# Shaping a minibinder against a Ty1/copia-type reverse transcriptase domain protein

The starting design is a helical minibinder of 65 residues that rests its first and third helices, along with loop residues, against a reverse transcriptase Ty1/copia-type domain-containing protein from Austropuccinia psidii MF-1. All structures here are computed models, and the binding outcomes are predicted from them rather than measured.

Target sequence: MTVTSNKIQKFKSLIMKKFEMEDLGPANFVLGIKLTQDKVARKIFLLQTSYINNLLSEYGMSECKPVATPMVANSKISAASDTDQKQFLSLSKNYRQAIGKISYLQVATRPDLAFVTSQLSQFLEKPGYSHWVTFKHLLRYLARTKNLALCLGGNNFSLY

Starting binder sequence: GIEELVRELRDFHDELVRYYPFDRDERRRYRRIADRLERAAEHLGDAERQVFKLFIRPLKRLIEQ

Computed backbone of the complex, before any changes:
């Protein structure tokens, strides 16, 4: 009981000491992951608000209108037509890298993104403008939900 | 020390997200890089090693996606 609690407290203290890469800045501690602790419940929370803010800034979405869902309701995404592919190419965007960043976020702190990540990953070879629009909708969802935290309690994970 | 490992984690993240997803040969290569980083972390103190595990784990999961 107290031994487990002390281990968590010591863990938090050592993190603060050892990962002070920006002592006074936002908690862009390691790959944008911030750790917080609920000492009473003996839980550690992981969130990536900084990672999401940097992602929004990178794609020009810092002032976007947030949305409540990761995809438009009842939407189906399909292979891009040649026209859709040409339209996307004219944007000069890196679709693969964009999906890679979302995939990292999903496995790190956002398991709620598993379905949308899987759907968008089907089009890495021939992305279209419609896929990019879907990705930008996902960014609007991330803007709304950027403070969701993954809870490490006992042996299991949950979002709060 | 841990600062060097943090820089290597950042470089690893940047490469993984740029080239995601991976074929069989790429996954094998990235697993070796992850294993090397984990072995380099073995000399850290207990708390530092636990922090490292929290950050390397999602990269390893990304490799296996």
């Amino acid at each position: 009981m107290t031994v487990t609690s002390n281990k968590i407290q010591k863990f938090k203290s050592l993190i603060m000491k050892k990962f002070e890469m920006e002592d006074l800045g936002p908690a862009n501690f390691v790959l944008g992951i911030k750790l917080t602790q609920d000492k009473v419940a003996r839980k550690i929370f992981l969130l990536q608000t900084s990672y999401i803010n940097n992602l929004l800034s990178e794609y020009g979405m810092s002032e976007c209108k947030p949305v409540a869902t990761p995809m438009v309701a009842n939407s189906k995404i399909s292979a891009a037509s040649d026209t859709d592919q040409k339209q996307f190419l004219s944007l000069s965007k890196n679709y693969r890298q964009a999906i890679g960043k979302i995939s990292y976020l999903q496995v790190a702190t956002r398991p709620d993104l598993a379905f949308v990540t899987s759907q968008l990953s089907q089009f890495l070879e021939k992305p279209g403008y419609s896929h990019w629009v879907t990705f930008k909708h996902l960014l609007r969802y991330l803007a709304r939900t950027k403070n969701l935290a993954l809870c490490l309690g006992g042996n299991n994970f949950s979002l709060y | 020390g841990i600062e060097e490992l943090v820089r290597e984690l950042r470089d690893f993240h940047d490469e993984l997200v740029r080239y995601y997803p991976f074929d069989r040969d790429e996954r094998r290569r990235y697993r070796r890089i992850a294993d090397r980083l984990e072995r380099a972390a073995e000399h850290l103190g207990d708390a530092e090693r636990q922090v490292f595990k929290l950050f390397i784990r999602p990269l390893k999961r990304l490799i296996e996606q």

From the binder's first helix, His13 reaches target Leu31, Tyr51 and Tyr104, while Tyr20 in the following loop lies against the target helix that carries Gly100. The binder's third helix runs along a largely hydrophobic target surface that includes Phe11, Val30 and Val107. Each trial makes a mutation in the template, meaning the best binder so far.

## 1. What does Gln50Glu do?

Gln50, in the binder's third helix, rests against target Phe11. With glutamate there, predicted affinity is about the same, and the template stays. Glu50 keeps that contact and adds target Leu14, while binder Phe55 reaches target Ala27. The similar size of the two side chains may explain the tolerance.

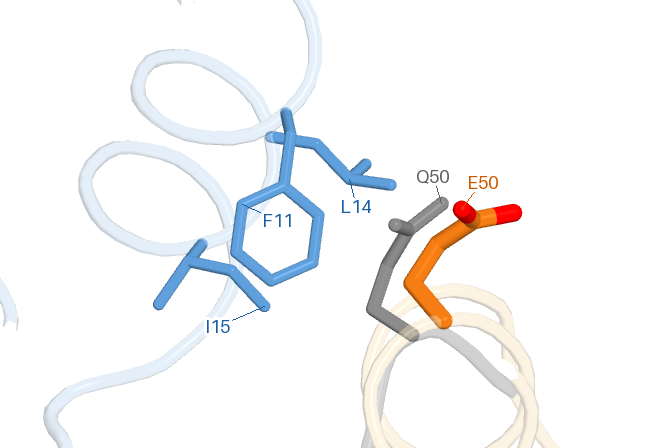
Gln50Glu near target Phe11, Leu14 and Ile15, with the old binder laid onto the new pose, the old side chain gray, the new one orange and target residues blue. Here and below, any dashes link polar atoms that lie close in one sampled model; some don't hold up in repeat predictions, and the text doesn't count them.

## 2. How does Val6Ile fare?

Val6, in the binder's first helix, touches target Phe19 and Val30. The isoleucine variant is predicted to bind about as well and is not kept. Ile6 retains only Val30, so the extra carbon seems to offer nothing useful.

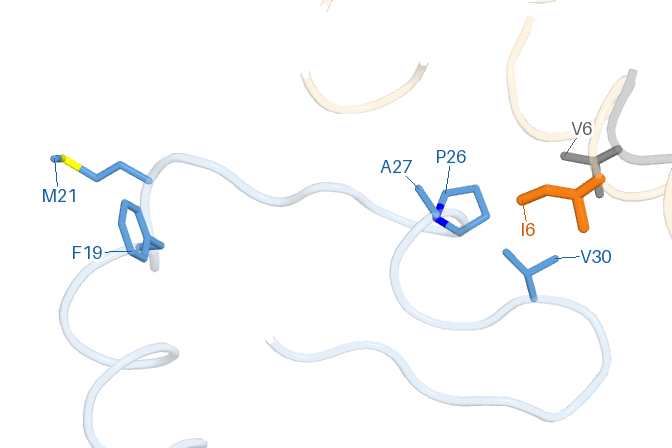
Val6Ile beside target Phe19, Pro26 and Val30.

## 3. What happens with Gln65Tyr?

The binder's terminal Gln65 hydrogen-bonds to target Gln106 and leans on Val107. Tyrosine is predicted to destabilize the complex, so glutamine stays.

Tyr65 still bonds to Gln106 but trades Val107 for target Ser103 and Thr117, while binder Tyr20 gains contacts with target Ser121 and Leu124. Leaving the hydrophobic Val107 may cost more than these additions return.

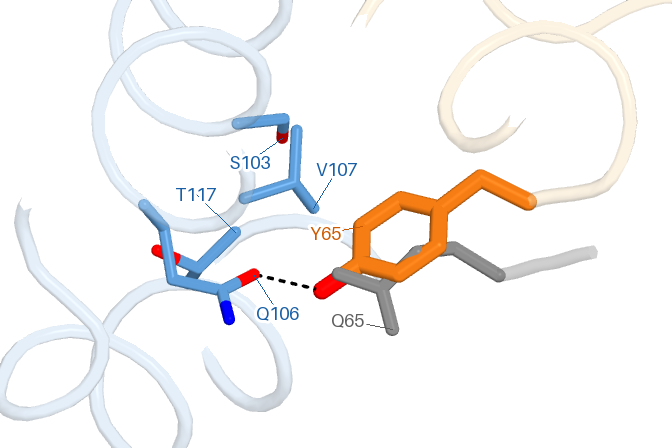
Gln65Tyr with target Ser103, Gln106, Val107 and Thr117.

## 4. What is the effect of Glu48Thr?

Glu48, in the binder's third helix, forms a salt bridge with target Lys18. The mutation leaves predicted affinity essentially level and is set aside. Thr48 hydrogen-bonds to the same lysine, and binder Leu9 and Phe55 pick up target Leu31 and Leu35, respectively. The salt bridge appears replaceable.

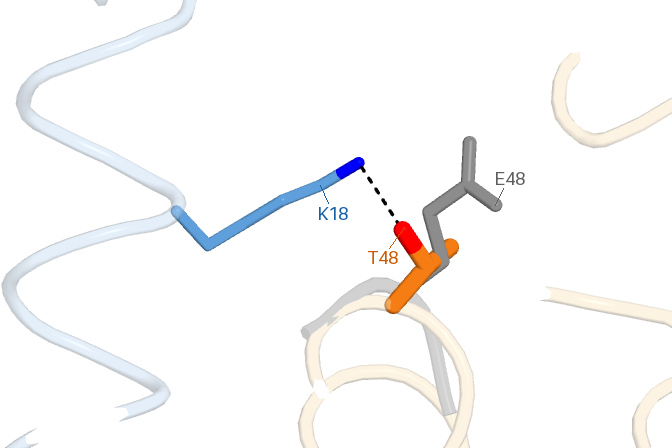
Glu48Thr beside target Lys18, with the old binder laid onto the new pose.

## 5. What comes of Glu3Lys?

Glu3, early in the binder's first helix, only grazes target Lys18. Reversing its charge makes little difference to predicted binding, and the template stands. Lys3 has no consistent partner on the target, which suggests that this position is peripheral.

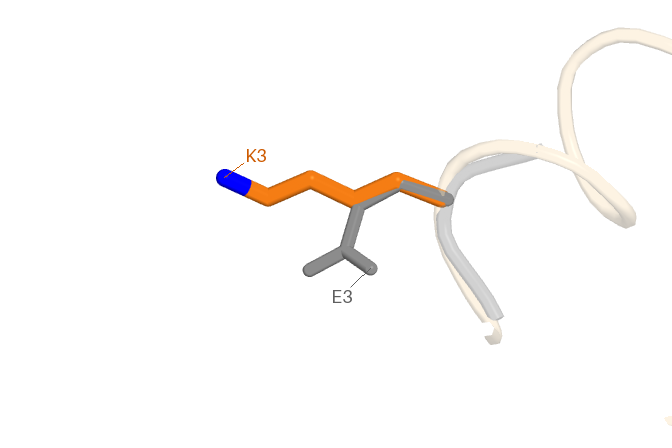
Glu3Lys, with the old binder laid onto the new pose and no target residue near enough to draw.

## 6. How does Ala47Pro affect the complex?

Ala47, in the binder's third helix, makes faint contact with target Leu14. Proline is predicted neither to stabilize nor to destabilize the complex appreciably, and it is not adopted. Pro47 makes no lasting target contact, though binder Val6 now meets target Pro26. Proline often disrupts helices, but this site seems to accommodate it.

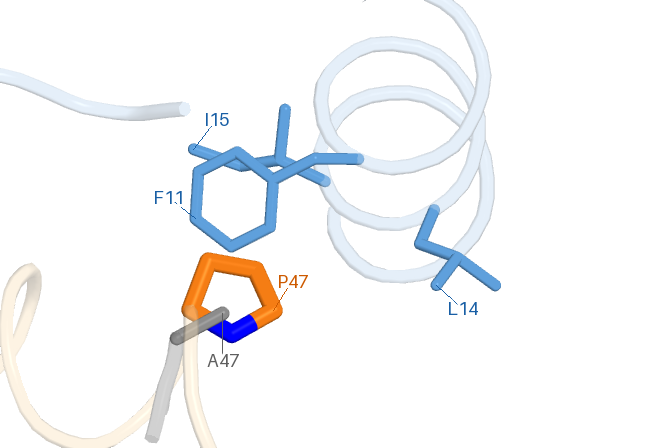
Ala47Pro near target Phe11, Leu14 and Ile15.

## 7. What does Val51Ala do?

Val51, in the binder's third helix, sits against target Phe11, Ile15 and Phe19. With alanine, predicted affinity increases, and this variant becomes the template.

Ala51 gives up those hydrophobic contacts and merely brushes target Lys18, so the contacts do not explain the gain. One possibility is that a smaller side chain lets the two surfaces settle together differently.

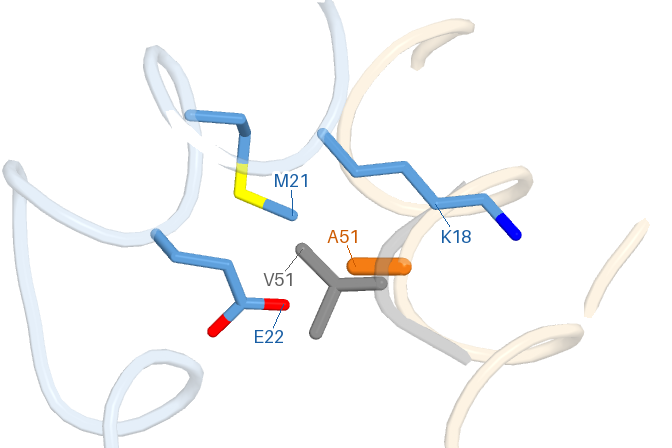
Val51Ala near target Lys18, Met21 and Glu22, with the old binder laid onto the new pose.

## 8. How does His13Val fare?

His13, in the binder's first helix, nestles among target Leu31, Tyr51 and Tyr104 and hydrogen-bonds to Tyr51. The valine variant is predicted to bind far worse, so histidine stays.

The modelled placement of this variant is too uncertain for its contacts to be read. Valine is shorter and its side chain cannot hydrogen-bond, so it probably sacrifices both the fit of the ring and the polar link.

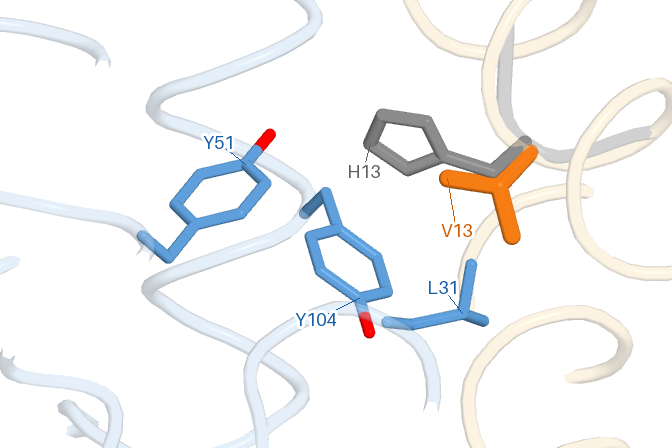
His13Val among target Leu31, Tyr51 and Tyr104, with the variant laid onto the earlier design's pose.

## 9. What happens with Leu62Ile?

Leu62, late in the binder's third helix, lies against target Ser103 and Tyr104. Predicted affinity decreases sharply with isoleucine, and the template keeps leucine.

Ile62 touches the same residues, and binder Tyr20 even adds target Ser121 and Leu124, leaving the loss unexplained by contacts. Isoleucine branches closer to the backbone, which may suit the helix or the local fit less well.

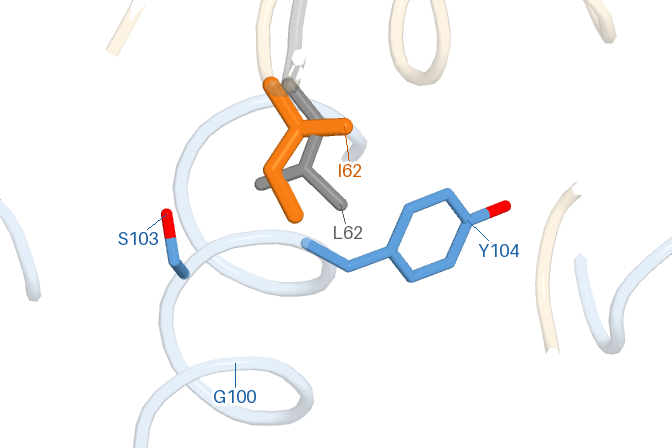
Leu62Ile against target Gly100, Ser103 and Tyr104.

## 10. What is the effect of Pro21Glu?

Pro21, in a binder loop, touches target Leu124. Glutamate is predicted to destabilize the complex and is dropped. Glu21 still meets Leu124, and binder Tyr20 gains that contact too, plus a hydrogen bond to target Ser103. The cost may come from loosening the loop or from placing a charge beside a hydrophobic side chain.

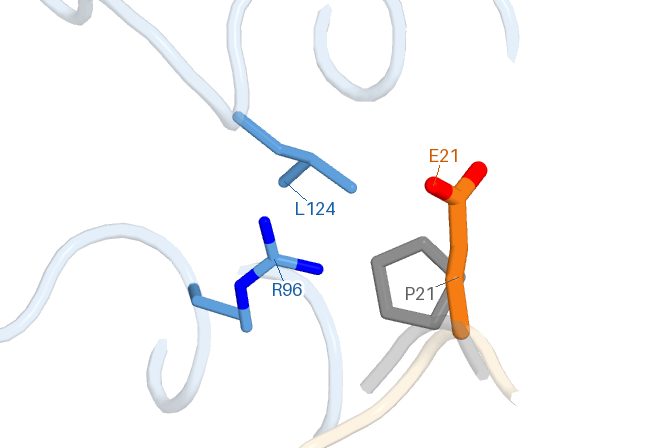
Pro21Glu with target Arg96 and Leu124.

## 11. What comes of Gln50Trp?

In the current template, binder Gln50 just skims target Leu14. The tryptophan variant is predicted to bind much like the template and is not carried forward. Trp50 reaches target Ile44 to no evident benefit. Since glutamate is also tolerated in trial 1, this position appears permissive.

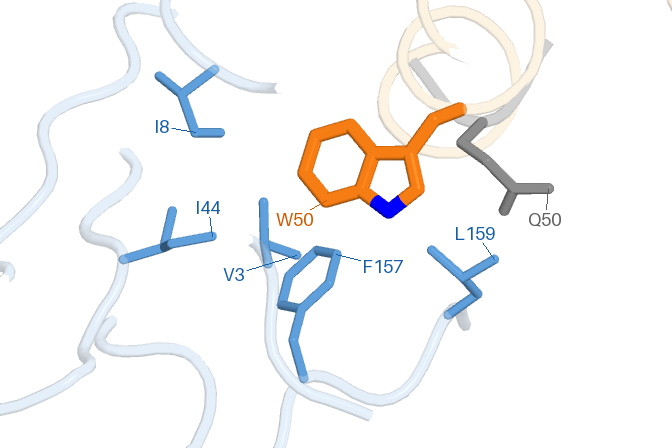
Gln50Trp near target Val3, Ile8, Ile44, Phe157 and Leu159, with the old binder laid onto the new pose.

## 12. How does Val6Arg affect the complex?

Binder Val6 now rests on target Val30 alone. Arginine is predicted to stabilize the complex, and it joins Ala51 in the template.

Arg6 keeps Val30 and hydrogen-bonds to the backbone of target Pro26 and Phe29, while binder Ala51 gains target Ala27. Loops often leave backbone carbonyls available, and arginine probably helps by reaching them with donor groups that valine and isoleucine side chains lack.

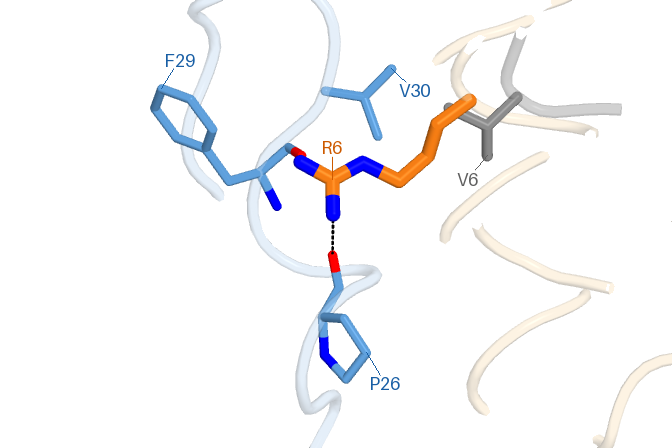
Val6Arg beside target Pro26, Phe29 and Val30.

## 13. What does Tyr20Asn do?

The binder's loop residue Tyr20 covers target Gly100 and Ser103 and makes a backbone hydrogen bond to target Arg96. Asparagine brings a large decrease in predicted affinity and is discarded.

No reliable arrangement of the complex emerges. Glycine leaves an open patch on a helix that a broad ring can cover, and asparagine is likely too small and polar for that role.

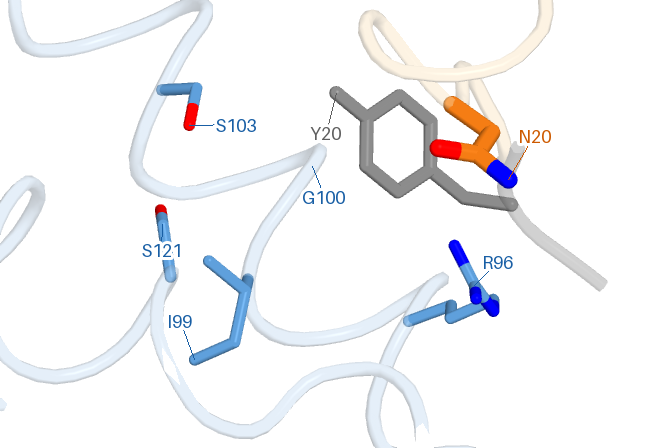
Tyr20Asn with target Arg96, Ile99, Gly100, Ser103 and Ser121.

## 14. How does Glu3Ala fare?

Binder Glu3 has only a glancing contact with target Pro26 in this template. Predicted affinity holds roughly steady with alanine, so the template is unchanged. Ala3 finds no regular partner, and together with the lysine trial this suggests that the position contributes little.

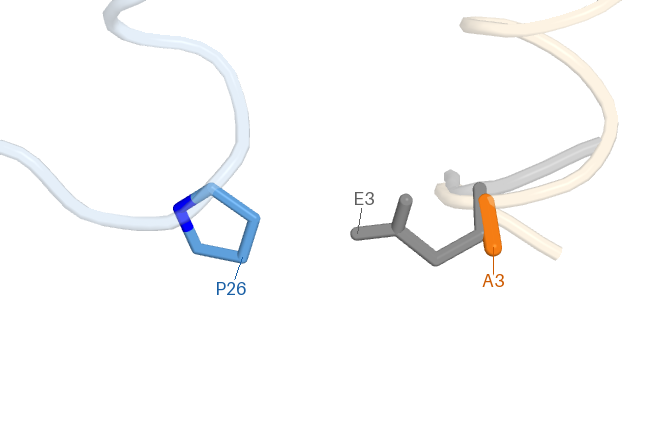
Glu3Ala near target Pro26.

## 15. What happens with Arg6Trp?

Binder Arg6 bonds to the backbone of target Pro26 and Phe29 and lies along Val30. With tryptophan, the design is predicted to bind much worse, and arginine remains.

Trp6 touches only target Ala27. Binder Leu9 also loses target Val30, and binder Ala51 loses Ala27. The rigid ring probably cannot reproduce arginine's hydrogen bonding, and its bulk may disturb neighbouring contacts with the loop.

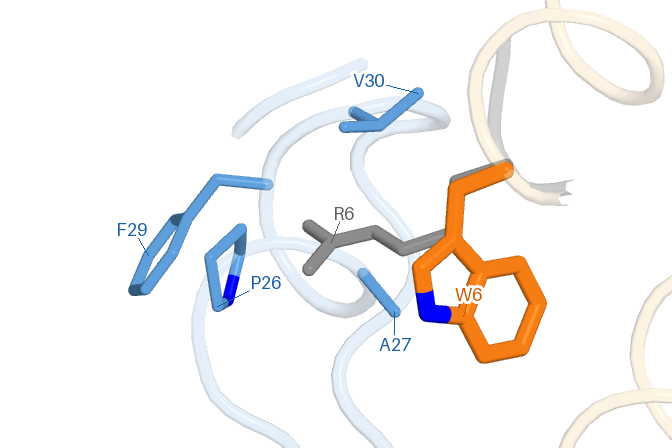
Arg6Trp beside target Pro26, Ala27, Phe29 and Val30.

## 16. What is the effect of Leu59Ile?

Leu59, in the binder's third helix, contacts target Tyr104. The complex is predicted to be about as stable with isoleucine, which is not kept. Ile59 preserves the contact, and binder Phe55 gains target Asn28 and Phe29. This site seems less sensitive to branching than position 62.

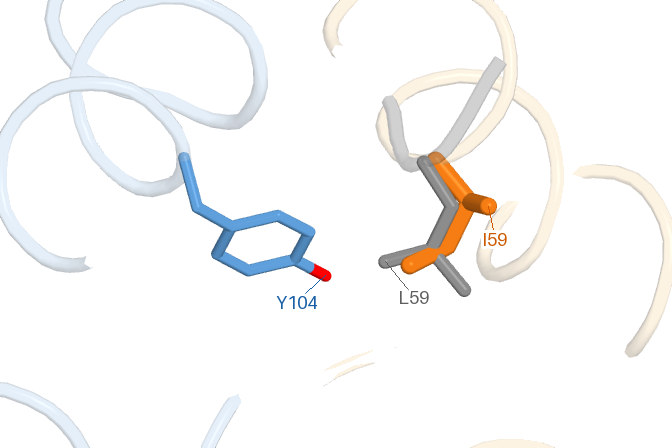
Leu59Ile against target Tyr104.

## 17. What comes of Phe55Glu?

Phe55, in the binder's third helix, sits among target Val30, Ile33 and Leu35. Predicted affinity increases greatly with glutamate, and the variant becomes the template.

Glu55 lies along target Phe29, Val30 and Leu31 and hydrogen-bonds to the backbone of Val30 and Leu31. Its carboxylate likely satisfies backbone NH groups in this loop, as a phenyl ring cannot.

The surroundings shift too. Binder Arg10 bonds to the backbone of target Val30 and leaves Leu31, binder Ala51 moves from target Ala27 to Phe29, and binder Leu54 gains target Leu46. Binder Arg6 loses its bond to target Pro26.

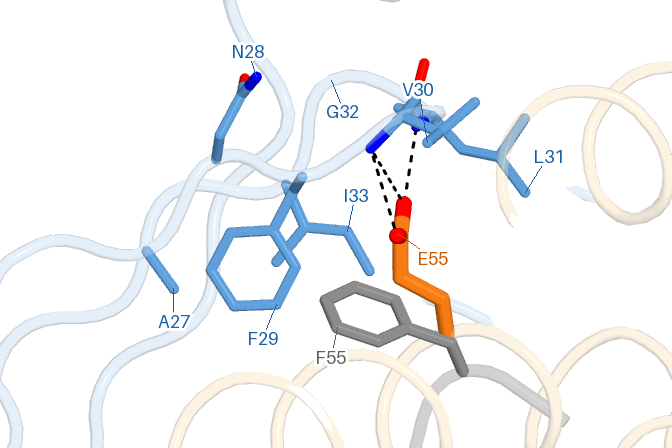
Phe55Glu along the target loop from Ala27 to Ile33.

## Which design comes out best?

The overall best carries Val6Arg, Val51Ala and Phe55Glu. It is predicted to bind far better than the starting design, and its interface is modelled with confidence.

Final binder sequence: GIEELRRELRDFHDELVRYYPFDRDERRRYRRIADRLERAAEHLGDAERQAFKLEIRPLKRLIEQ

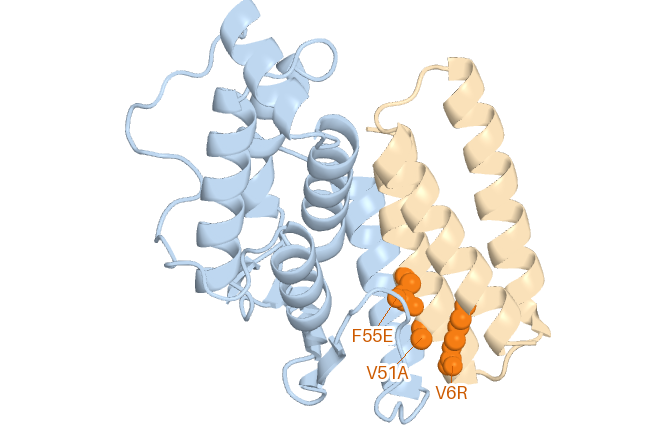
The whole final complex, with the target pale blue, the binder pale orange and the side chains changed by Val6Arg, Val51Ala and Phe55Glu as orange spheres.

## What does this target want from a binder?

The predictions favor polar partners for the backbone of the target loop around Phe29, Val30 and Leu31, even though those side chains are hydrophobic. Binder Glu55 supplies acceptors, and Arg10 bonds to the same stretch. Arginine is also favored at binder position 6, although its backbone bonds do not persist in the final model, and alanine is preferred to valine at 51.

Along the target helix bearing Gly100 and Tyr104, the predictions favor keeping the binder's hydrogen-bonding His13, broad aromatic Tyr20 and hydrophobic Leu62, where the replacements tried are very costly. Nearby, they prefer rigid Pro21 to glutamate and Gln65 to tyrosine. Binder positions 3, 47, 48, 50 and 59 tolerate the mutations tried without gaining from them.

The strongest predicted warnings are against smaller side chains in place of the rings at 13 and 20, isoleucine at 62 and tryptophan at 6. Extra contacts alone are a poor guide, since several variants add them while predicted affinity stays level or decreases.